Interviewer: The target is a Knr4/Smi1-like domain-containing protein from Actinomycetes: MSRVCVMTDTGGDVDRPVAEAWARIEAGLGRVLPASLRQLNARATVQEIDAVEAALALRLPQDFRASLRIHNGTDPGPALPPPEPSPVPLTCLCDTSGIIEATRMWRDNHHPEPDWDDPRAWAYAVDTKTLSLNGPVRPIIGSPGALVVGDMNGDVQWLLDFDPAPGGTPGQVVRVDVECTSWDVLAPSWTQLLIRYAEELELYAADPGNSTLRIGGLGPDCEWGGTPADSWGTRPAWLRDVRPRSPDPT

The starting minibinder is: MEELFEKFKKHLRRLKYAIEGDVSLEEKEEVLKDAKEFVEEAVKKLEESIGKDDSEEGKKDLYRVAIRISRAQNFIEDLEKSIEKEREERER

The predicted pose of the binder on its target:
Amino acid sequence: MSRVCVMTDTGGDVDRPVAEAWARIEAGLGRVLPASLRQLNARATVQEIDAVEAALALRLPQDFRASLRIHNGTDPGPALPPPEPSPVPLTCLCDTSGIIEATRMWRDNHHPEPDWDDPRAWAYAVDTKTLSLNGPVRPIIGSPGALVVGDMNGDVQWLLDFDPAPGGTPGQVVRVDVECTSWDVLAPSWTQLLIRYAEELELYAADPGNSTLRIGGLGPDCEWGGTPADSWGTRPAWLRDVRPRSPDPT
Amino acid sequence: MEELFEKFKKHLRRLKYAIEGDVSLEEKEEVLKDAKEFVEEAVKKLEESIGKDDSEEGKKDLYRVAIRISRAQNFIEDLEKSIEKEREERER
């Protein structure tokens, strides 16, 4: 009854951890990659954010909205040599119009063949080492329950996943490597991804050998955070008991 | 260009599997050799293409190749470290 709660300032409760994570990221970038700090875009307007939801028929998590209100994605890294340090993966972040374009392209690649969304086919692909799954993610290219929020030329994409596998969290952050056919749940929320990236920057600043970040390459570091060492040929828990089935040729 | 990207896909996948999977030292060394040769050729092609097509599409294509080269070089470095660690363990 009276628990109403001025605690209903839940927007503030979500916004503050996001703002704190961004402040840590900005400080870390200032020490390690100052060019990348300058590539962070200004905030998105509320109208730009609303346009994403309207265009894609998705509701954005409040923490991701808060993040866009601080930085609306990143400017792309340098086009080509000379060799300045390239932006790290967060500088591959889509702005609001990029989110719309990349998510529409993602959806256009959905191929709903009869066995495409079949856990038995996924189990077969994991067993035969043609697919790596790390965490509670369904490996559905083009799924309508995904929002593309980061994109490295379609090779590696970062998703907010609203239709996770059992044990997952709606809004979890997934890195999909389309070329190597690997899917990694990186964090249970956008806020937790930002915190993880801040920690990697701080580790790098103290001793580059302690961080998974790679700095000085020709392009963004889309591989930070790693993939578990034995991920190939090992099924995630949610797929463990599924009888594998080779996909039928058509 | 599509042919080049398919070759990148092949090598990146082999590299990632060699780093992360249960792969013999001999297979790691074979994957490393093949990937290094491919990357050297890709770098040469990238360098020869700079400045030839200043259109937005041409610049975008060069960027796409540069990113893939960077990924491959990172994976090669990881595989080299994996091979070195395994050799040291065999020598005690």
């Amino acid at each position: 009854m009276s628990r109403v709660c001025v605690m209903t300032d839940t927007g503030g409760d979500v916004d503050r951890p996001v703002a704190e994570a961004w402040a840590r990221i900005e400080a870390g970038l200032g020490r390690v990659l100052p060019a990348s700090l300058r590539q962070l875009n200004a905030r998105a307007t509320v109208q730009e954010i609303d346009a994403v939801e309207a265009a894609l028929a998705l509701r954005l998590p409040q923490d991701f909205r808060a993040s866009l209100r601080i930085h609306n994605g990143t400017d792309p890294g340098p086009a080509l040599p000379p060799p300045e340090p390239s932006p790290v993966p967060l500088t591959c972040l889509c702005d609001t119009s990029g989110i719309i374009e990349a998510t529409r392209m993602w959806r256009d690649n959905h191929h709903p063949e009869p066995d495409w969304d079949d856990p038995r086919a996924w189990a077969y692909a994991v067993d035969t080492k043609t697919l790596s799954l790390n965490g509670p993610v369904r490996p559905i290219i083009g799924s309508p329950g995904a929002l593309v929020v980061g994109d490295m030329n379609g090779d590696v994409q970062w998703l907010l996943d609203f239709d996770p596998a059992p044990g997952g969290t709606p809004g979890q952050v997934v890195r999909v490597d389309v070329e190597c056919t690997s899917w990694d749940v990186l964090a249970p929320s956008w806020t937790q991804l930002l915190i993880r990236y801040a920690e990697e920057l701080e580790l790098y600043a103290a001793d580059p050998g302690n961080s998974t970040l790679r700095i000085g390459g020709l392009g963004p570091d889309c591989e930070w955070g790693g993939t578990p060492a034995d991920s190939w040929g090992t099924r995630p828990a949610w797929l463990r008991d599924v009888r594998p089935r080779s996909p039928d040729p058509t | 260009m599509e042919e080049l990207f398919e070759k990148f896909k092949k090598h990146l996948r082999r590299l990632k599997y060699a780093i992360e999977g249960d792969v013999s030292l001999e297979e790691k060394e074979e994957v490393l050799k093949d990937a290094k040769e491919f990357v050297e050729e890709a770098v040469k092609k990238l360098e020869e293409s700079i400045g030839k097509d200043d259109s937005e599409e041409g610049k975008k294509d060069l960027y796409r190749v540069a990113i893939r080269i960077s990924r491959a070089q990172n994976f090669i470095e990881d595989l080299e470290k994996s091979i070195e660690k395994e050799r040291e363990e065999r020598e005690r």

Designer: Every structure and binding effect we discuss is a computational prediction, not a measurement.

Interviewer: The first round changes the binder's Arg71 to Pro and Glu77 to Arg, both in helix 3. Arg71 forms salt bridges with the target's Asp177 and Glu223, and Glu77 with its Arg214. Would binding be better or worse?

Designer: Worse, by the prediction, and no reliable pose emerges. Proline probably disturbs the helix while removing salt bridges, and Arg77 may repel the target's Arg214, but the effects can't be separated.

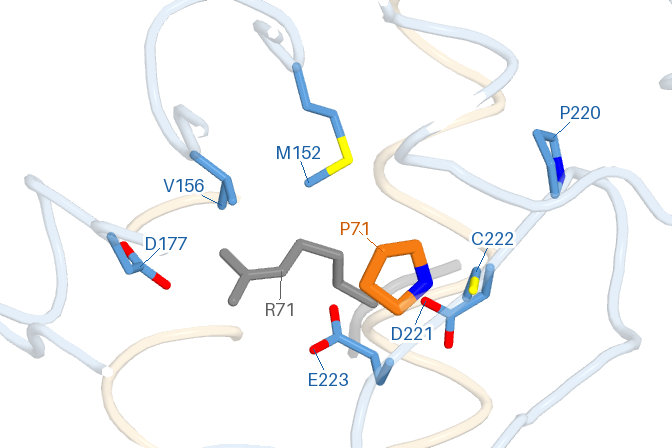
Arg71 to Pro, with the old side chain gray, the new one orange and target residues including Asp177 and Glu223 blue. Throughout, dashed lines are the polar contacts of just the one model drawn; the text goes by what most predictions agree on, which may be fewer bonds.

Interviewer: Back on the starting design, Glu77 to Gln neutralises that partner of the target's Arg214. Is binding preserved?

Designer: Yes, it is predicted to be essentially preserved. Gln77 makes no lasting contact, so the salt bridge seems dispensable. The starting design remains the parent, the one each new mutation is made on.

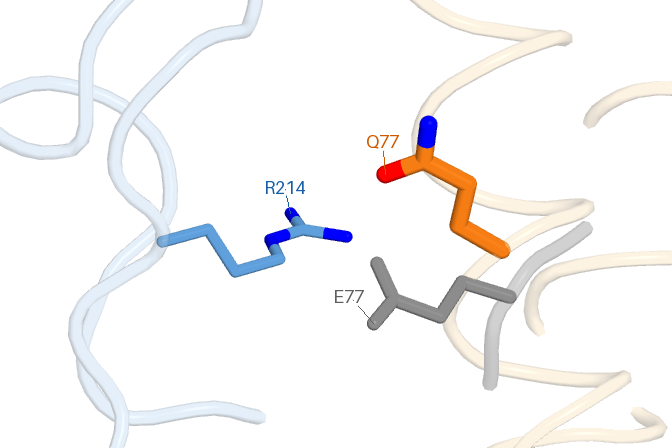
Glu77 to Gln beside the target's Arg214.

Interviewer: Next come Glu20 to Val and Arg71 to Leu. Glu20, in helix 1, lies against the target's Thr227 and hydrogen bonds to Trp232, while Arg71 holds its salt bridges. True or false: this variant and the parent bind about equally?

Designer: False; it is expected to bind worse, and it can't be placed with confidence. Hydrophobic side chains presumably can't replace those polar interactions, though either mutation could be responsible.

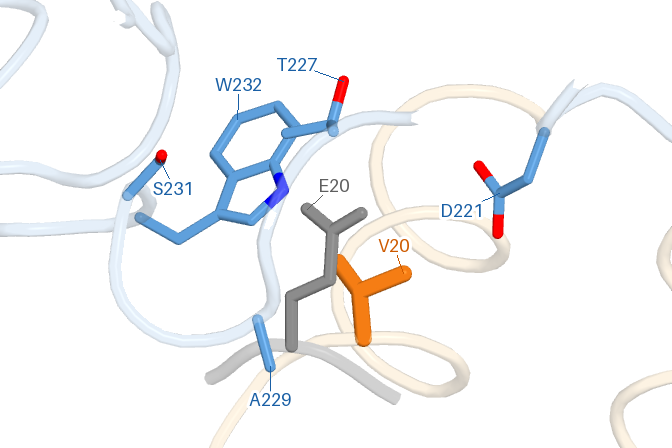
Glu20 to Val near the target's Thr227 and Trp232.

Interviewer: Lys16 in helix 1 pairs with the target's Asp177, rests on Cys180 and hydrogen bonds to Ser182. Does Lys16 to Gln favour or disfavour binding?

Designer: It disfavours predicted binding. There is no dependable structure to inspect, but glutamine can still hydrogen bond, so the missing positive charge is the likely cause.

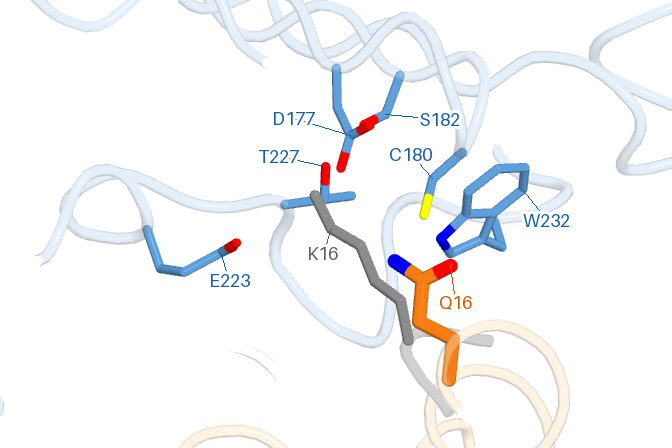
Lys16 to Gln near the target's Asp177, Cys180 and Ser182.

Interviewer: Arg13, on the same helix, only grazes the target around Lys129 and Glu179 to Thr181. What does Arg13 to Leu do to complex formation?

Designer: Complex formation is predicted to be disfavoured, with no convincing pose. Such light contacts don't explain the loss, though a positive charge may help near this acidic surface.

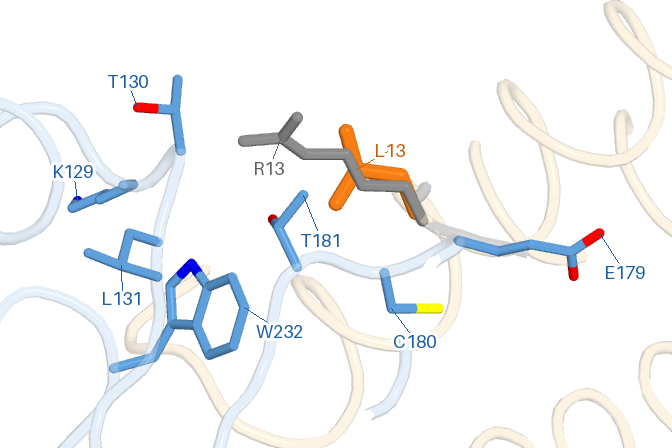
Arg13 to Leu near the target's Lys129, Glu179, Cys180 and Thr181.

Interviewer: Its neighbour Leu12 just brushes the target's Glu179 and Cys180. Would the binder do better or worse with Leu12 to Asn?

Designer: Better, as computed, and this becomes the parent. Asn12 sits against the target's Glu179 and hydrogen bonds to it, and the binder's Arg71 gains a salt bridge to the same residue. An amide that donates a hydrogen bond probably suits this loop carboxylate better than a hydrocarbon does.

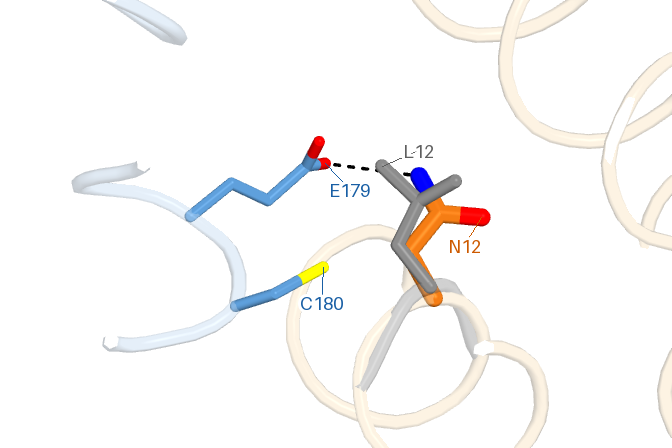
Leu12 to Asn beside the target's Glu179 and Cys180.

Interviewer: Asn12 to Ile then replaces that hydrogen bond donor to the target's Glu179. Is binding preserved?

Designer: No, predicted binding is greatly reduced, and the pose is uncertain. Isoleucine's branched, nonpolar side chain offers the carboxylate no hydrogen bond, which likely accounts for it. Asn12 stays.

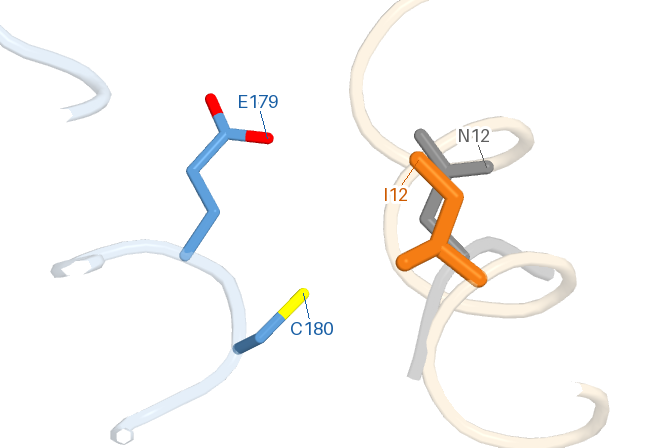
Asn12 to Ile beside the target's Glu179 and Cys180.

Interviewer: In helix 3, Arg64 leans on the target's Asn153 and makes a backbone hydrogen bond with it. True or false: Arg64 to His binds about as well as the parent?

Designer: False; it is predicted to bind better and is carried forward. His64 keeps those contacts and adds a hydrogen bond to Asn153, perhaps because a compact polar ring fits this loop more closely. Elsewhere, the binder's Ile67 reaches the target's Pro220 and Ser70 bonds to its Gly219 backbone, while Tyr17 loses a hydrogen bond to its Lys129.

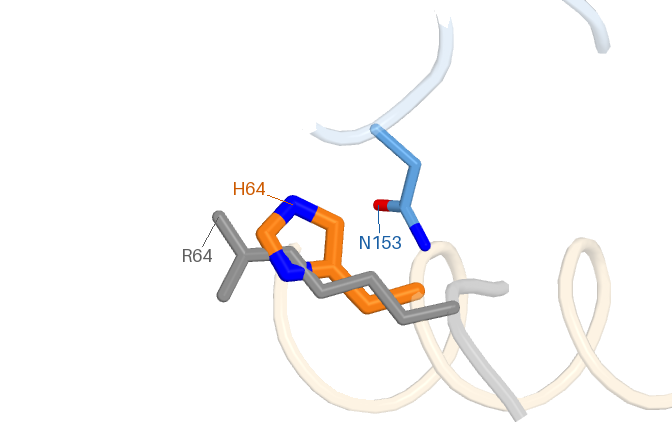
Arg64 to His beside the target's Asn153.

Interviewer: With His64 in place, Asn12 to Leu restores the original residue where asparagine bonds to the target's Glu179. Does that favour or disfavour binding?

Designer: It strongly disfavours modelled binding, so Asn12 is kept. Leu12 merely skims the target's Cys180, and the binder's Arg71 loses its bridge to Glu179. That suggests asparagine both engages the carboxylate and helps position it for Arg71.

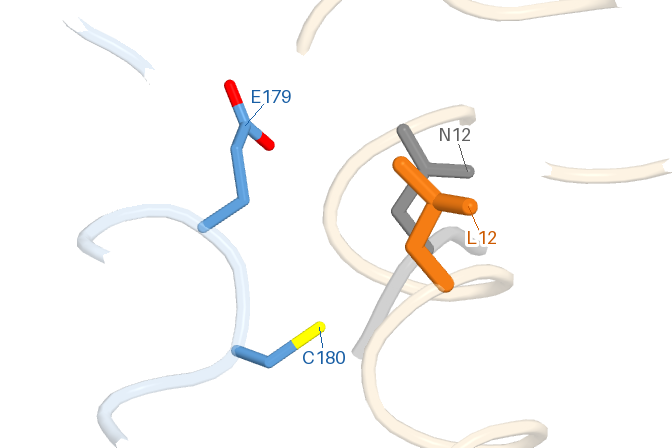
Asn12 to Leu beside the target's Glu179 and Cys180.

Interviewer: Now take Ile67 to Tyr with Asn74 to Tyr, in helix 3. Ile67 rests on the target's Met152 and Pro220, and Asn74 on its Arg214. What is the prediction for complex formation?

Designer: It is predicted to be disfavoured. Tyr67 contacts the target's Met152, Asn153 and Asp155, and Tyr74 its Arg214 and Pro220, but the binder's Phe75 comes away from Glu223. The bulky rings may shift how the helix sits; the contacts alone don't settle it.

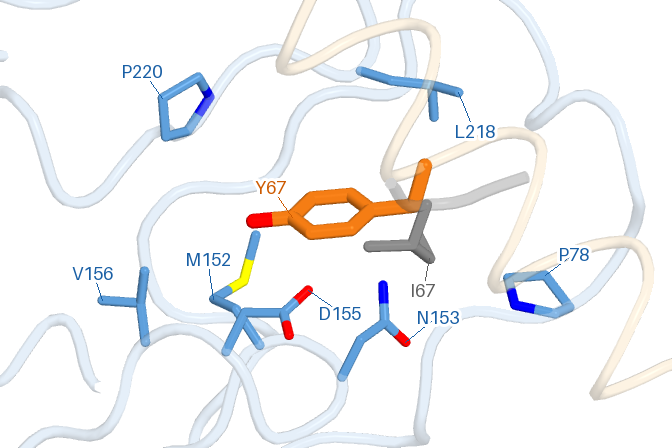
Ile67 to Tyr near the target's Met152, Asn153, Asp155 and Pro220.

Interviewer: Another round combines Asn12 to Asp, Tyr63 to Arg and Ile67 to Lys. In the parent, Asn12 bonds to the target's Glu179, Tyr63 in helix 3 touches its Leu80, and Ile67 its Met152 and Pro220. Is binding preserved?

Designer: No, it is expected to fall sharply, and there is no trustworthy pose. Asp12 would face a like charge in Glu179, and the other mutations put charges against nonpolar target residues. Any of these could contribute.

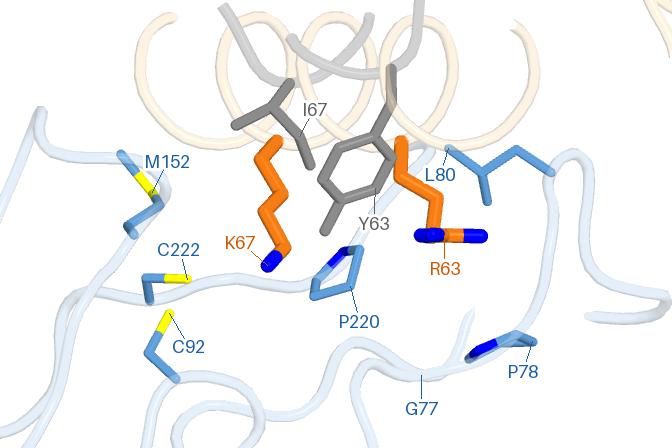
Ile67 to Lys and Tyr63 to Arg near the target's Leu80, Met152 and Pro220.

Interviewer: Consider Gly21 to Ala, Tyr63 to Glu and Glu77 to Ala. Gly21, in a binder loop, hardly reaches the target's Asp230 and Trp232; Tyr63 meets its Leu80, and Glu77 pairs with its Arg214. True or false: binding stays about equal?

Designer: False; predicted binding improves, and all three enter the parent. Ala21 settles against the target's Trp232, Glu63 touches its Ala79, and Ala77 has no stable partner. The binder's Gln73 and Asn74 gain contact with the target's Leu218, although Ser70 loses its bond to that backbone and Ile67 leaves Pro220. The added packing may help, but no single mutation can take the credit.

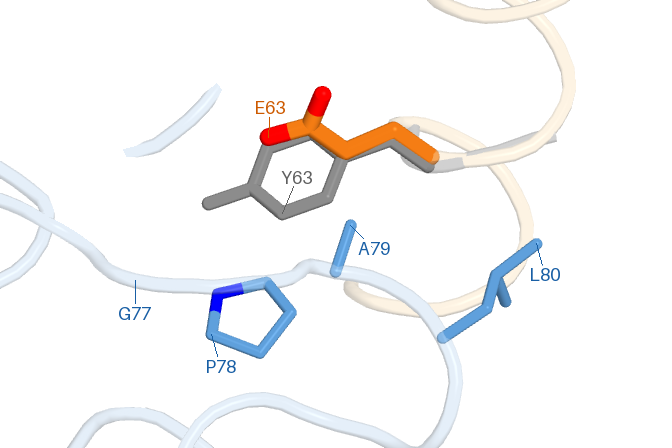
Tyr63 to Glu near the target's Ala79 and Leu80.

Interviewer: Phe8 in helix 1 scarcely contacts the target's Glu179, and Asp78 in helix 3 forms a salt bridge with its Arg214. Do Phe8 to Arg and Asp78 to Glu together favour or disfavour binding?

Designer: They disfavour it in the prediction, so neither is kept. Arg8 gains a salt bridge to the target's Glu179, and Glu78 keeps the one to Arg214 while touching Gly219. However, the binder's Arg13, Glu63 and Ser70 lose contacts with Lys129, Ala79 and Leu218 respectively. Those losses may outweigh the new charge pair.

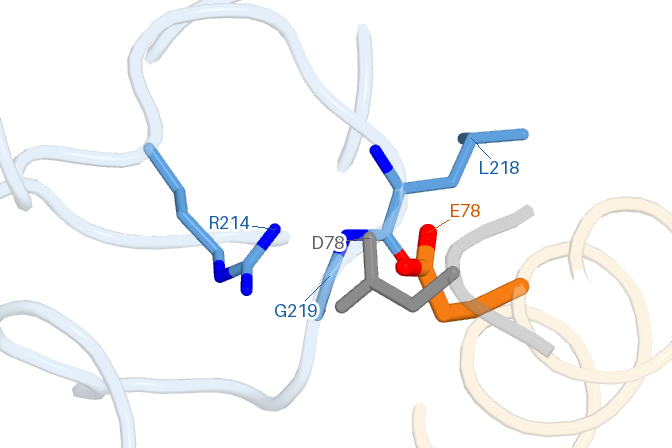
Asp78 to Glu near the target's Arg214, Leu218 and Gly219.

Interviewer: Next are Tyr17 to Ala, Ser70 to Asn and Asp78 to Arg. Tyr17 in helix 1 lies against the target's Lys129 and Trp232, Ser70 in helix 3 touches its Leu218, and Asp78 pairs with its Arg214. How should complex formation respond?

Designer: It is predicted to be strongly disfavoured. Ala17 retains only Trp232, Asn70 finds no consistent contact, and Arg78 sits close to the target's positive Arg214. Repulsion and lost packing are both plausible causes.

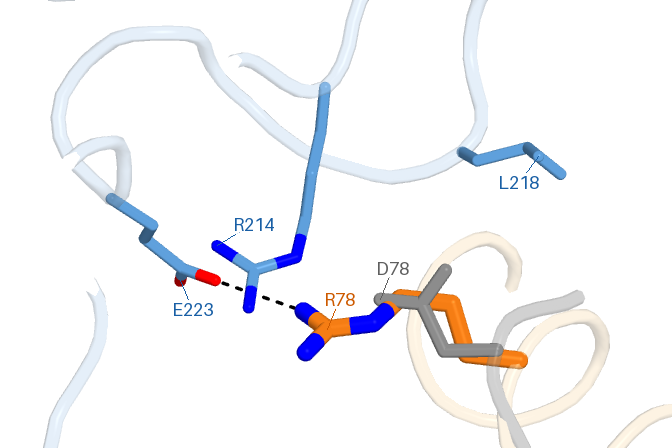
Asp78 to Arg near the target's Arg214, Leu218 and Glu223.

Interviewer: In helix 3, Ala66 lightly touches the target's Leu80, and Ile67 now rests on its Met152 and Asn153. Would binding be better or worse after Ala66 to Gly and Ile67 to Ser?

Designer: Better, according to the prediction, and both are kept. Gly66 has no persistent contact, while Ser67 hydrogen bonds to the target's Asn153. Smaller residues may let the helix sit more comfortably against that loop, but neither mutation is tried alone.

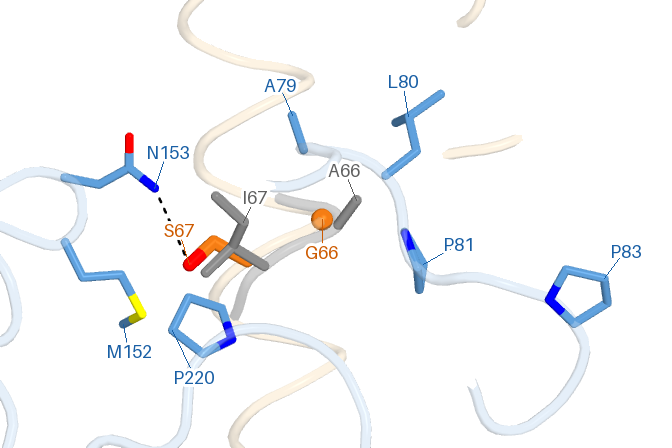
Ile67 to Ser and Ala66 to Gly near the target's Leu80, Met152 and Asn153.

Interviewer: Which design is best overall?

Designer: That one, with a confidently modelled interface and far better predicted binding than the start. It carries Leu12 to Asn, Gly21 to Ala, Tyr63 to Glu, Arg64 to His, Ala66 to Gly, Ile67 to Ser and Glu77 to Ala.

Its sequence is: MEELFEKFKKHNRRLKYAIEADVSLEEKEEVLKDAKEFVEEAVKKLEESIGKDDSEEGKKDLEHVGSRISRAQNFIADLEKSIEKEREERER

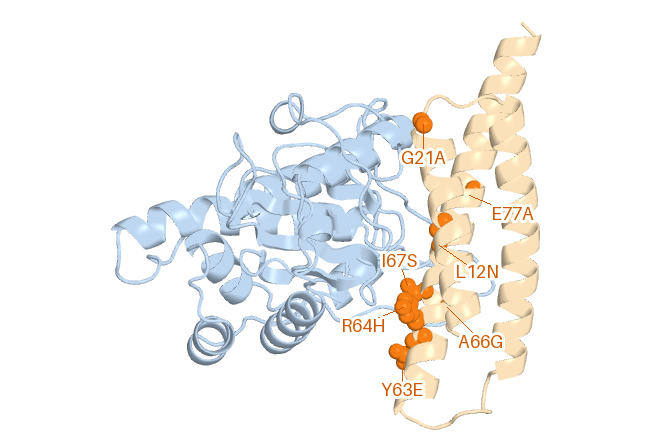
The final complex, with the target pale blue, the binder pale orange and side chains that differ from the start as orange spheres.

Interviewer: So what does this target want from a binder?

Designer: The predictions favour positive charges and hydrogen bond donors facing its acidic patch of Asp155, Asp177, Glu179 and Glu223. The binder's Lys16, Arg68 and Arg71 supply the salt bridges, Asn12 offers Glu179 a neutral amide, and Arg13 bonds to the target's nearby Thr181. Single mutations give the clearest support to Asn12, Arg13 and Lys16.

Around that core, they favour compact polar residues at binder positions 64 and 67, which end up bonded to the target's Asp155 and Asn153 respectively. The binder's aromatic Tyr17 and polar Glu20 meet Trp232, its Ser70, Gln73 and Asn74 lie against Leu218, and its acidic Asp78 pairs with Arg214. Position 77 appears not to need a charge.

They argue against leucine or isoleucine at binder position 12 and against removing the charge at 13 or 16. Less certainly, because the mutations come in combination, they also discourage proline or leucine at 71, bulky rings at 67 and 74, and a positive charge opposite the target's Arg214.